A Minibinder for the HigA Antidote Protein

The binder covered a largely helical surface of the HigA family addiction module antidote protein from Bifidobacterium, where hydrophobic side chains lay beside a cluster of glutamates. All structures and binding effects described here were predicted by computer, and none was measured.

Target sequence: MFDSSTTTDETTSVVSDNTKSMSPAHDSPASANETAGVAMTDLLSTPGEILEEEFLSPLGISHYRLAKSIGVSQSAISDIIHGRRAITARMSLLLGMALGTGPHFWMNLQSTYDLKKAEAEGIPTIEPLIRKNA

Starting binder, 68 residues: DEAILLELYRLLENGAPPEEVIEAFKKYIEEYRKERGEEAAEKFKRNFAVIMEQYGFTEEEKEAVLRV

The two are predicted to dock like this:
């Protein structure tokens, strides 16, 4: 299937072959300004580390108390905090209710972490099957 | 301190104007830095900028957070 009629700001001039090193018609890099000296792309904390260090520890909430509150085992909480278990949508809903951060917060942290980690591990460039031109 | 952090994340979720989010962050990070130290504050700033990215903040707005 080719284009839908949905018009977004992004029109790419990428051909179905490999990408050429030429300026795209509408595909200006979002980060065209070069920030000196600051690497802002490295996510250093897992979502579990953020949960422990930014929420539970400063709020005085034990792993036991959190687990009891949201109806999960202490080992589920410990696994998340130590990075052995990802935060699922269900857990994001439960944590959001318990901590007042809303239903999306923890899931968003997890998906951003997963994407940044995958990018750091290396992702091949793939020829798109769907073009976004009209 | 803890209440400020939770309110900061509520502002994000509710789509508050970027200026309000950044101002609330500045207040929180100043207290966080005093309590947890410079290295922890730098790590939190980088993590918060990642969160801001998923909420559609501009590069300029993310840099404002990183320079606090």

Initially, the binder's first helix lay against target E54, F55, L59 and F105. Its second helix reached target E53 and E54, and its third ran from target S45 and I50 to L109, T112 and K116. Each mutant was made from, and compared with, the best design so far, called the reference. All changes were in the binder.

1. N47Y was predicted to destabilize the complex. In the third helix, N47 had hydrogen-bonded to target S45 and rested against S45 and I50. The tyrosine mutant could not be placed with confidence, so its contacts offered no explanation, and it was dropped.

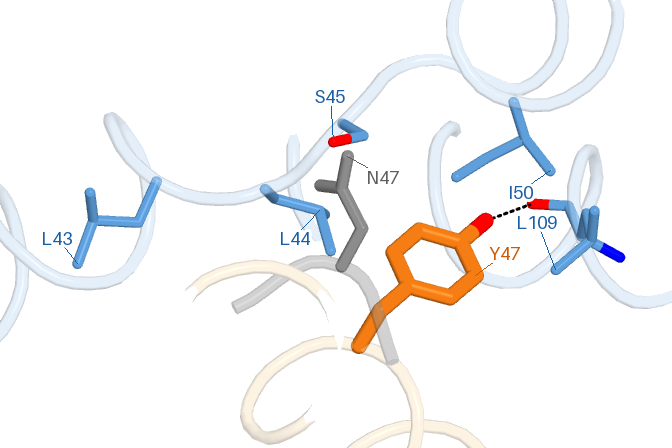
N47Y is shown near target S45, I50 and L109, with the old side chain gray, the new one orange and target residues blue. Throughout, dashed lines are the polar contacts of just the one model drawn; the description keeps to bonds found in a majority of the models.

2. Y9W with N47W left the modelled interaction about as strong as before. In the first helix, W9 touched target F55 and F105, as the tyrosine had. W47 gave up the hydrogen bond to target S45 but extended its packing to L109. Gains and losses may have cancelled, and neither change was kept.

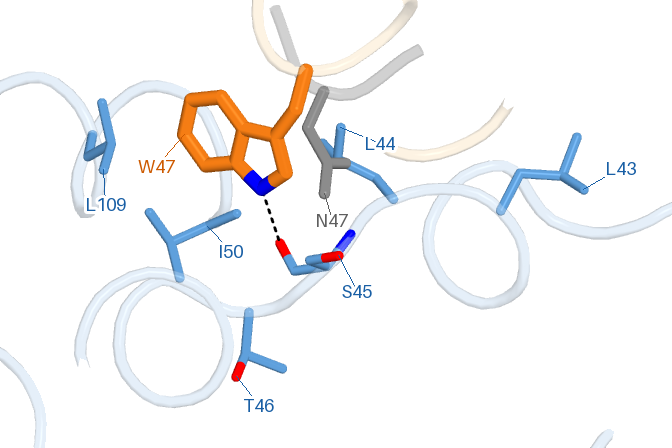
N47W is shown with target S45, I50 and L109.

3. R36M with E60A was superior by the score and became the reference. At the end of the second helix, R36 had hydrogen-bonded to the backbone of target E53, whereas methionine only grazed S57. Position 60, in the fourth helix, made no lasting contact in either form. Binder K43 switched its salt bridge from target E49 to E53, and N47 gained a hydrogen bond to target E54. These adjustments may have helped, but neither change could be credited alone.

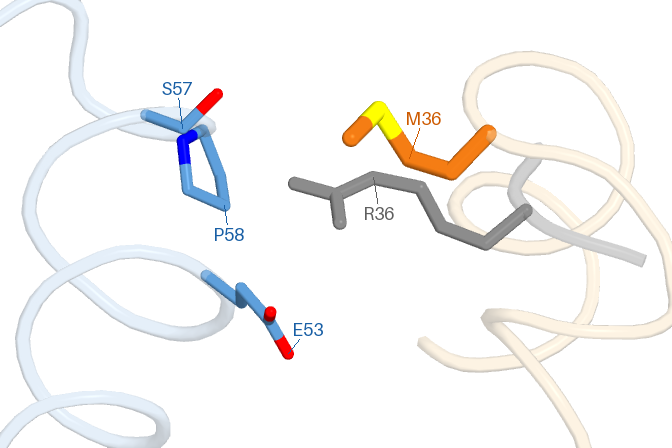
R36M is shown beside target E53, S57 and P58.

4. With A3S and L5M, the modelled interaction got stronger, and both were carried forward. In the N-terminal loop, where alanine had made no stable contact, serine hydrogen-bonded to the backbone of target E54 and touched L59. The flexible M5, in the first helix, lay against target E54 and F55, whereas leucine had met L59. The binder shifted, gaining hydrogen bonds from Y9 to the target T101 backbone and from Y32 to target E54. Better polar anchoring was a plausible benefit of the pair.

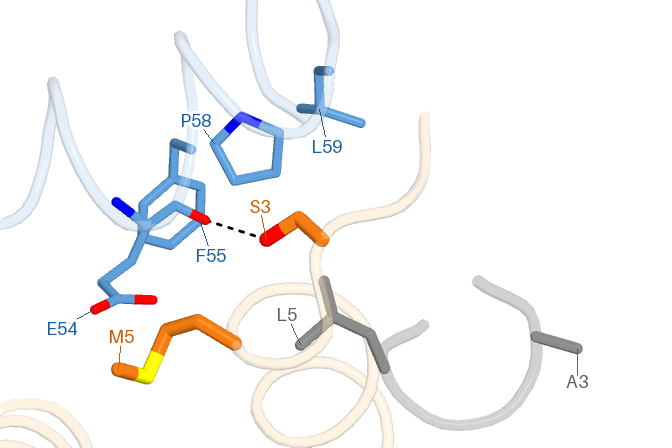
L5M and A3S are shown with target E54, F55, P58 and L59, the old binder laid onto the new pose.

5. E13T proved inferior by the score and was discarded. By this stage E13, in the first helix, had no persistent target contact, and threonine merely brushed target T101 and F105. The binder moved, and S3 lost its hold on target E54 and L59. That loss, or the poorer helix-forming tendency of threonine, could have been responsible.

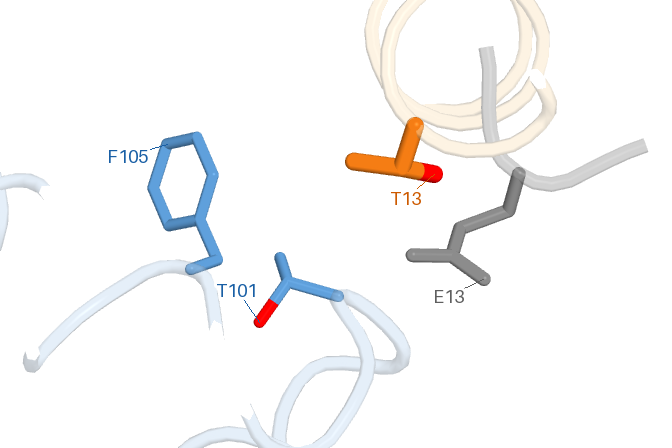
E13T is shown near target T101 and F105.

6. Y28E with E53K was predicted to destabilize the complex greatly, so the reference stood. Binder E53, in the third helix, had formed a salt bridge with target K116, and lysine, bearing the same charge as that partner, found no contact. Position 28 made no stable target contact before or after, although losing a tyrosine might have disturbed the binder's fold. The broken salt bridge was the visible suspect, but it was not tested separately.

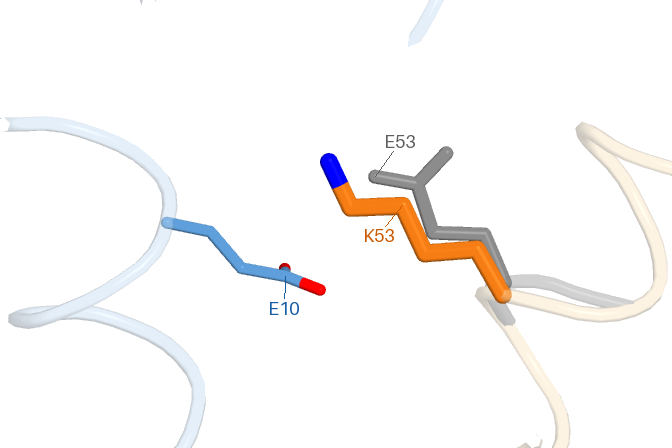
E53K is shown with target E10, the old binder laid onto the new pose.

7. A40M was predicted to stabilize the complex and entered the reference. Alanine at this third-helix position had made no lasting contact, but methionine reached target E53, and binder Y32 gained packing against target E54. Glutamate has a nonpolar stem beneath its charged tip, which probably gave the long methionine a surface to rest on.

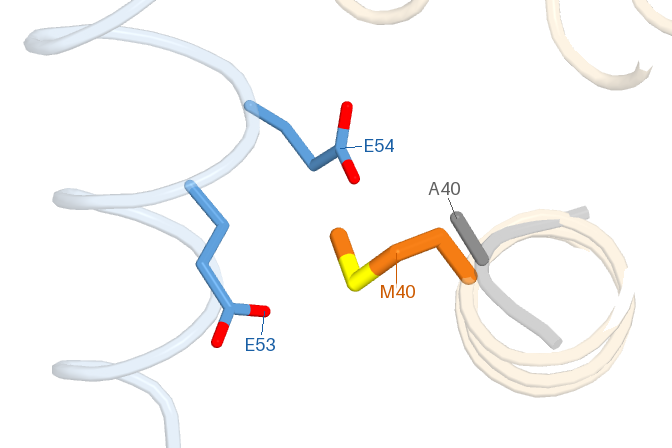
A40M is shown against target E53 and E54.

8. The modelled interaction got weaker with S3N and Q54F, and the pair was rejected. In the third helix, F54 spread across target N108, L109 and T112, where glutamine had touched only N108. However, N3 kept none of the serine's contacts, and as the binder shifted, Y9 lost its bond to the target T101 backbone. The added packing apparently could not offset these losses.

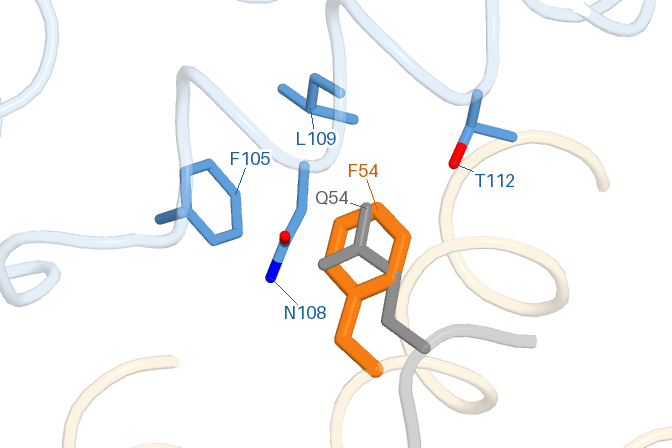
Q54F is shown with target F105, N108, L109 and T112.

9. E63L was inferior by the score and was not retained. Neither glutamate nor leucine at this fourth-helix position held a steady contact with the target, so the contacts did not explain the result.

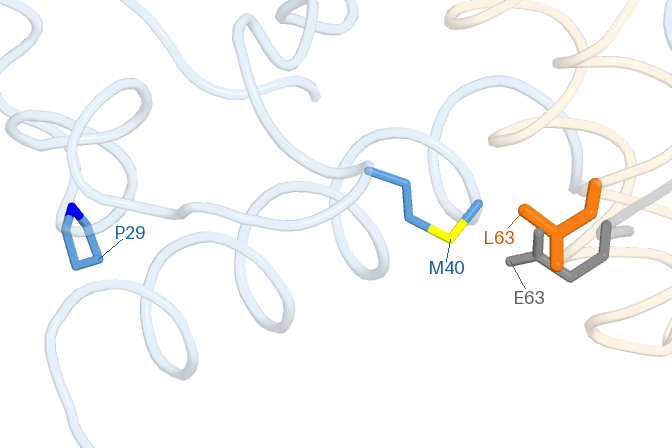
E63L is shown with target P29 and M40.

10. Y9F weakened the modelled interaction, and tyrosine stayed. The ring still lay against target T101 and F105 and also reached F55, but without a hydroxyl it could not bond to the T101 backbone. The binder shifted, and although Q54 gained hydrogen bonds, those from S3 and Y32 to target E54 disappeared. The hydroxyl may have helped set this pose. Tryptophan had been tolerated in mutant 2, but alongside another change and before that bond had formed.

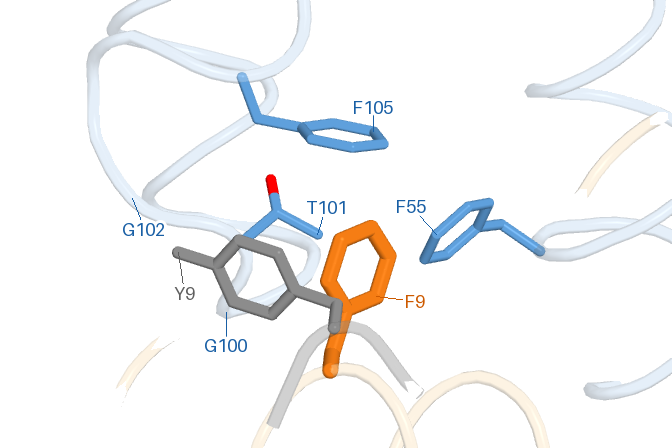
Y9F is shown among target F55, T101, G102 and F105.

11. M40I with Q54F was predicted to destabilize the complex, and both were set aside. The shorter, branched isoleucine lost the methionine's contact with target E53, while F54 again covered target N108, L109 and T112. As in mutant 8, the pose changed and the backbone bonds made by binder S3 and Y9 were lost. Q54F was common to both mutants, but its own effect was never isolated.

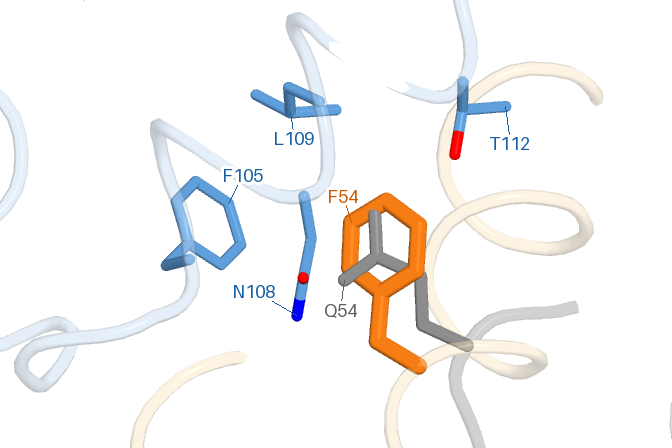
Q54F is shown beside target F105, N108, L109 and T112.

12. Y32N made the modelled interaction far weaker and was abandoned. From the second helix, Y32 had both packed against target E54 and hydrogen-bonded to it. Asparagine, though capable of hydrogen bonding, was presumably too short to do either. The binder shifted and lost the S3 hydrogen bond, and a new bond from N47 to target E54 did not compensate.

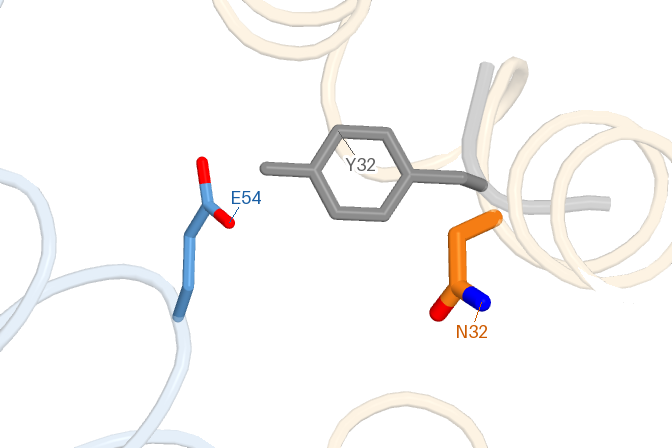
Y32N is shown with target E54.

13. Y32H was far inferior by the score, leaving the reference unchanged. Histidine offered a polar ring, yet made no stable contact with target E54, and binder M40 lost its packing on target E53. New contacts from binder N47 and Q54 did not make up the difference. Together with mutant 12, this suggested that the position needed the full reach of tyrosine and its hydroxyl.

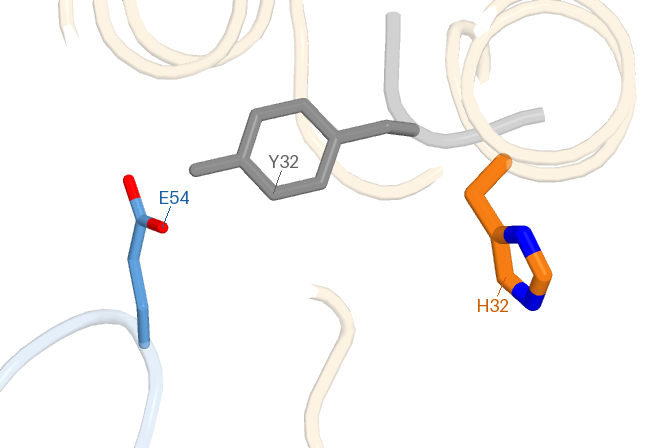
Y32H is shown with target E54.

14. N47R was predicted to stabilize the complex and became the reference. Arginine kept the hydrogen bond to target S45 and the packing on I50, and added salt bridges to target E53 and E54, while binder K43 lost its bridge to E53. A long, flexible cation evidently suited the acidic patch, offering charge pairing that the aromatic residues tried earlier could not.

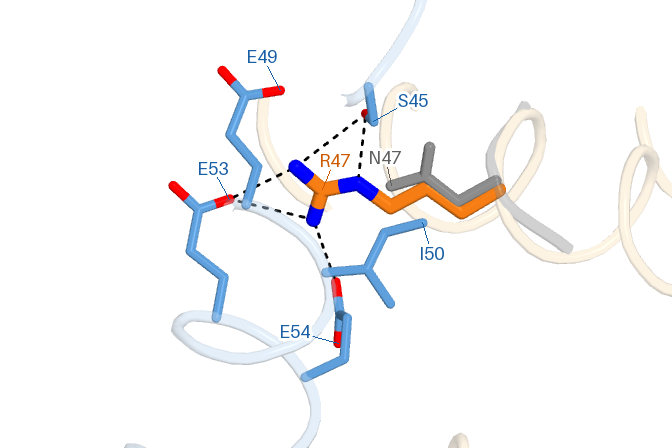
N47R is shown among target S45, E49, I50, E53 and E54.

15. D1G left the predicted stability essentially unchanged and was not adopted. Aspartate and glycine alike only skimmed target P58 and L59, suggesting that the terminal side chain contributed little. Binder I51 lost contact with target L109 at no evident cost.

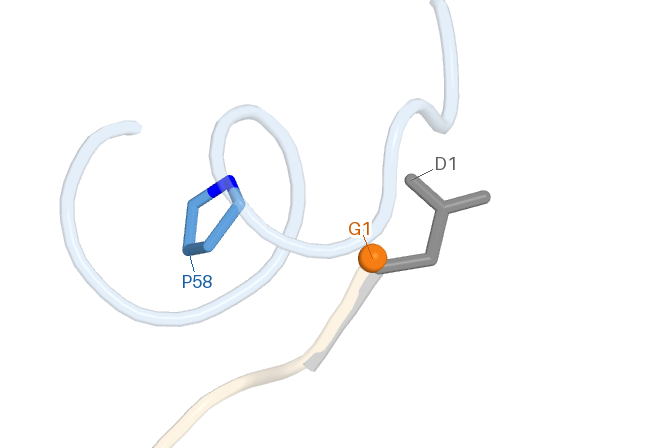
D1G is shown near target P58, the old binder laid onto the new pose.

16. I51V was about level by the score, so isoleucine was retained. In the third helix, I51 had touched target F105 and L109, whereas the smaller valine reached only F105. The pose shifted and binder V50 left target K116, but this hydrophobic patch appeared to tolerate a slightly smaller side chain.

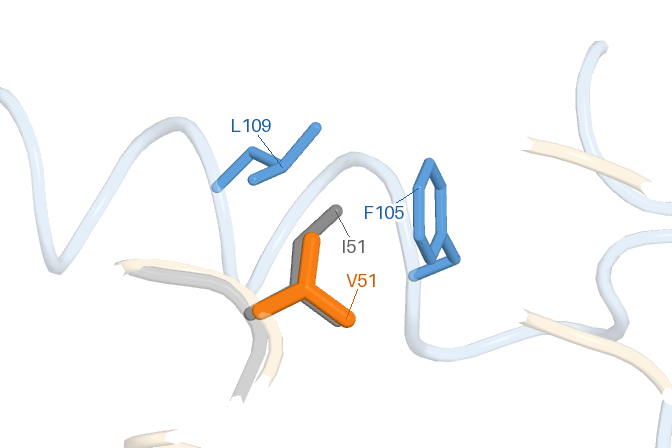
I51V is shown with target F105 and L109.

The best design was mutant 14, which carried A3S, L5M, R36M, A40M, N47R and E60A. It was far superior to the starting binder by the score, and its interface was predicted with confidence.

Final binder: DESIMLELYRLLENGAPPEEVIEAFKKYIEEYRKEMGEEMAEKFKRRFAVIMEQYGFTEAEKEAVLRV

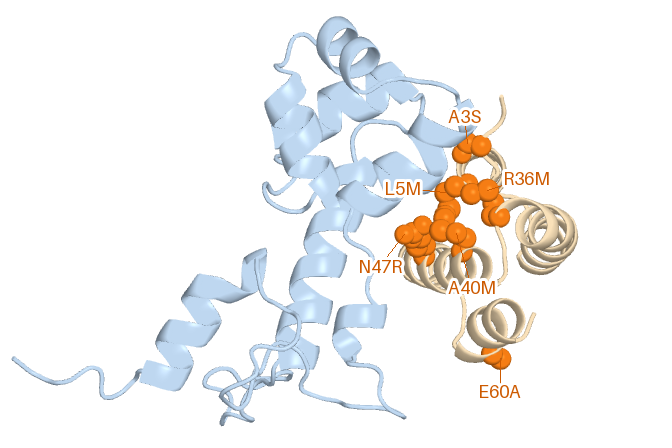
The whole final complex is shown with the target pale blue, the binder pale orange and the side chains that differ from the start as orange spheres.

Overall, the predictions favored a binder that surrounded target E53 and E54, with tyrosine at binder position 32 for packing and hydrogen bonding, arginine at 47 for salt bridges, and methionine at 40 for nonpolar reach. Binder M5, L6 and F44 added packing around target E54 and F55, while S3 and Y9 supplied hydroxyls to the target backbone at E54 and T101. On the other flank, the models retained isoleucine at binder position 51 against target F105 and L109, though valine served about as well, along with glutamine at 54 and glutamate at 53 opposite target K116. The predictions argued against shortening Y32, removing the Y9 hydroxyl, or introducing Y47, T13 or L63. Lysine at binder position 53 and phenylalanine at 54 also looked unfavorable, although each was tried only with another change.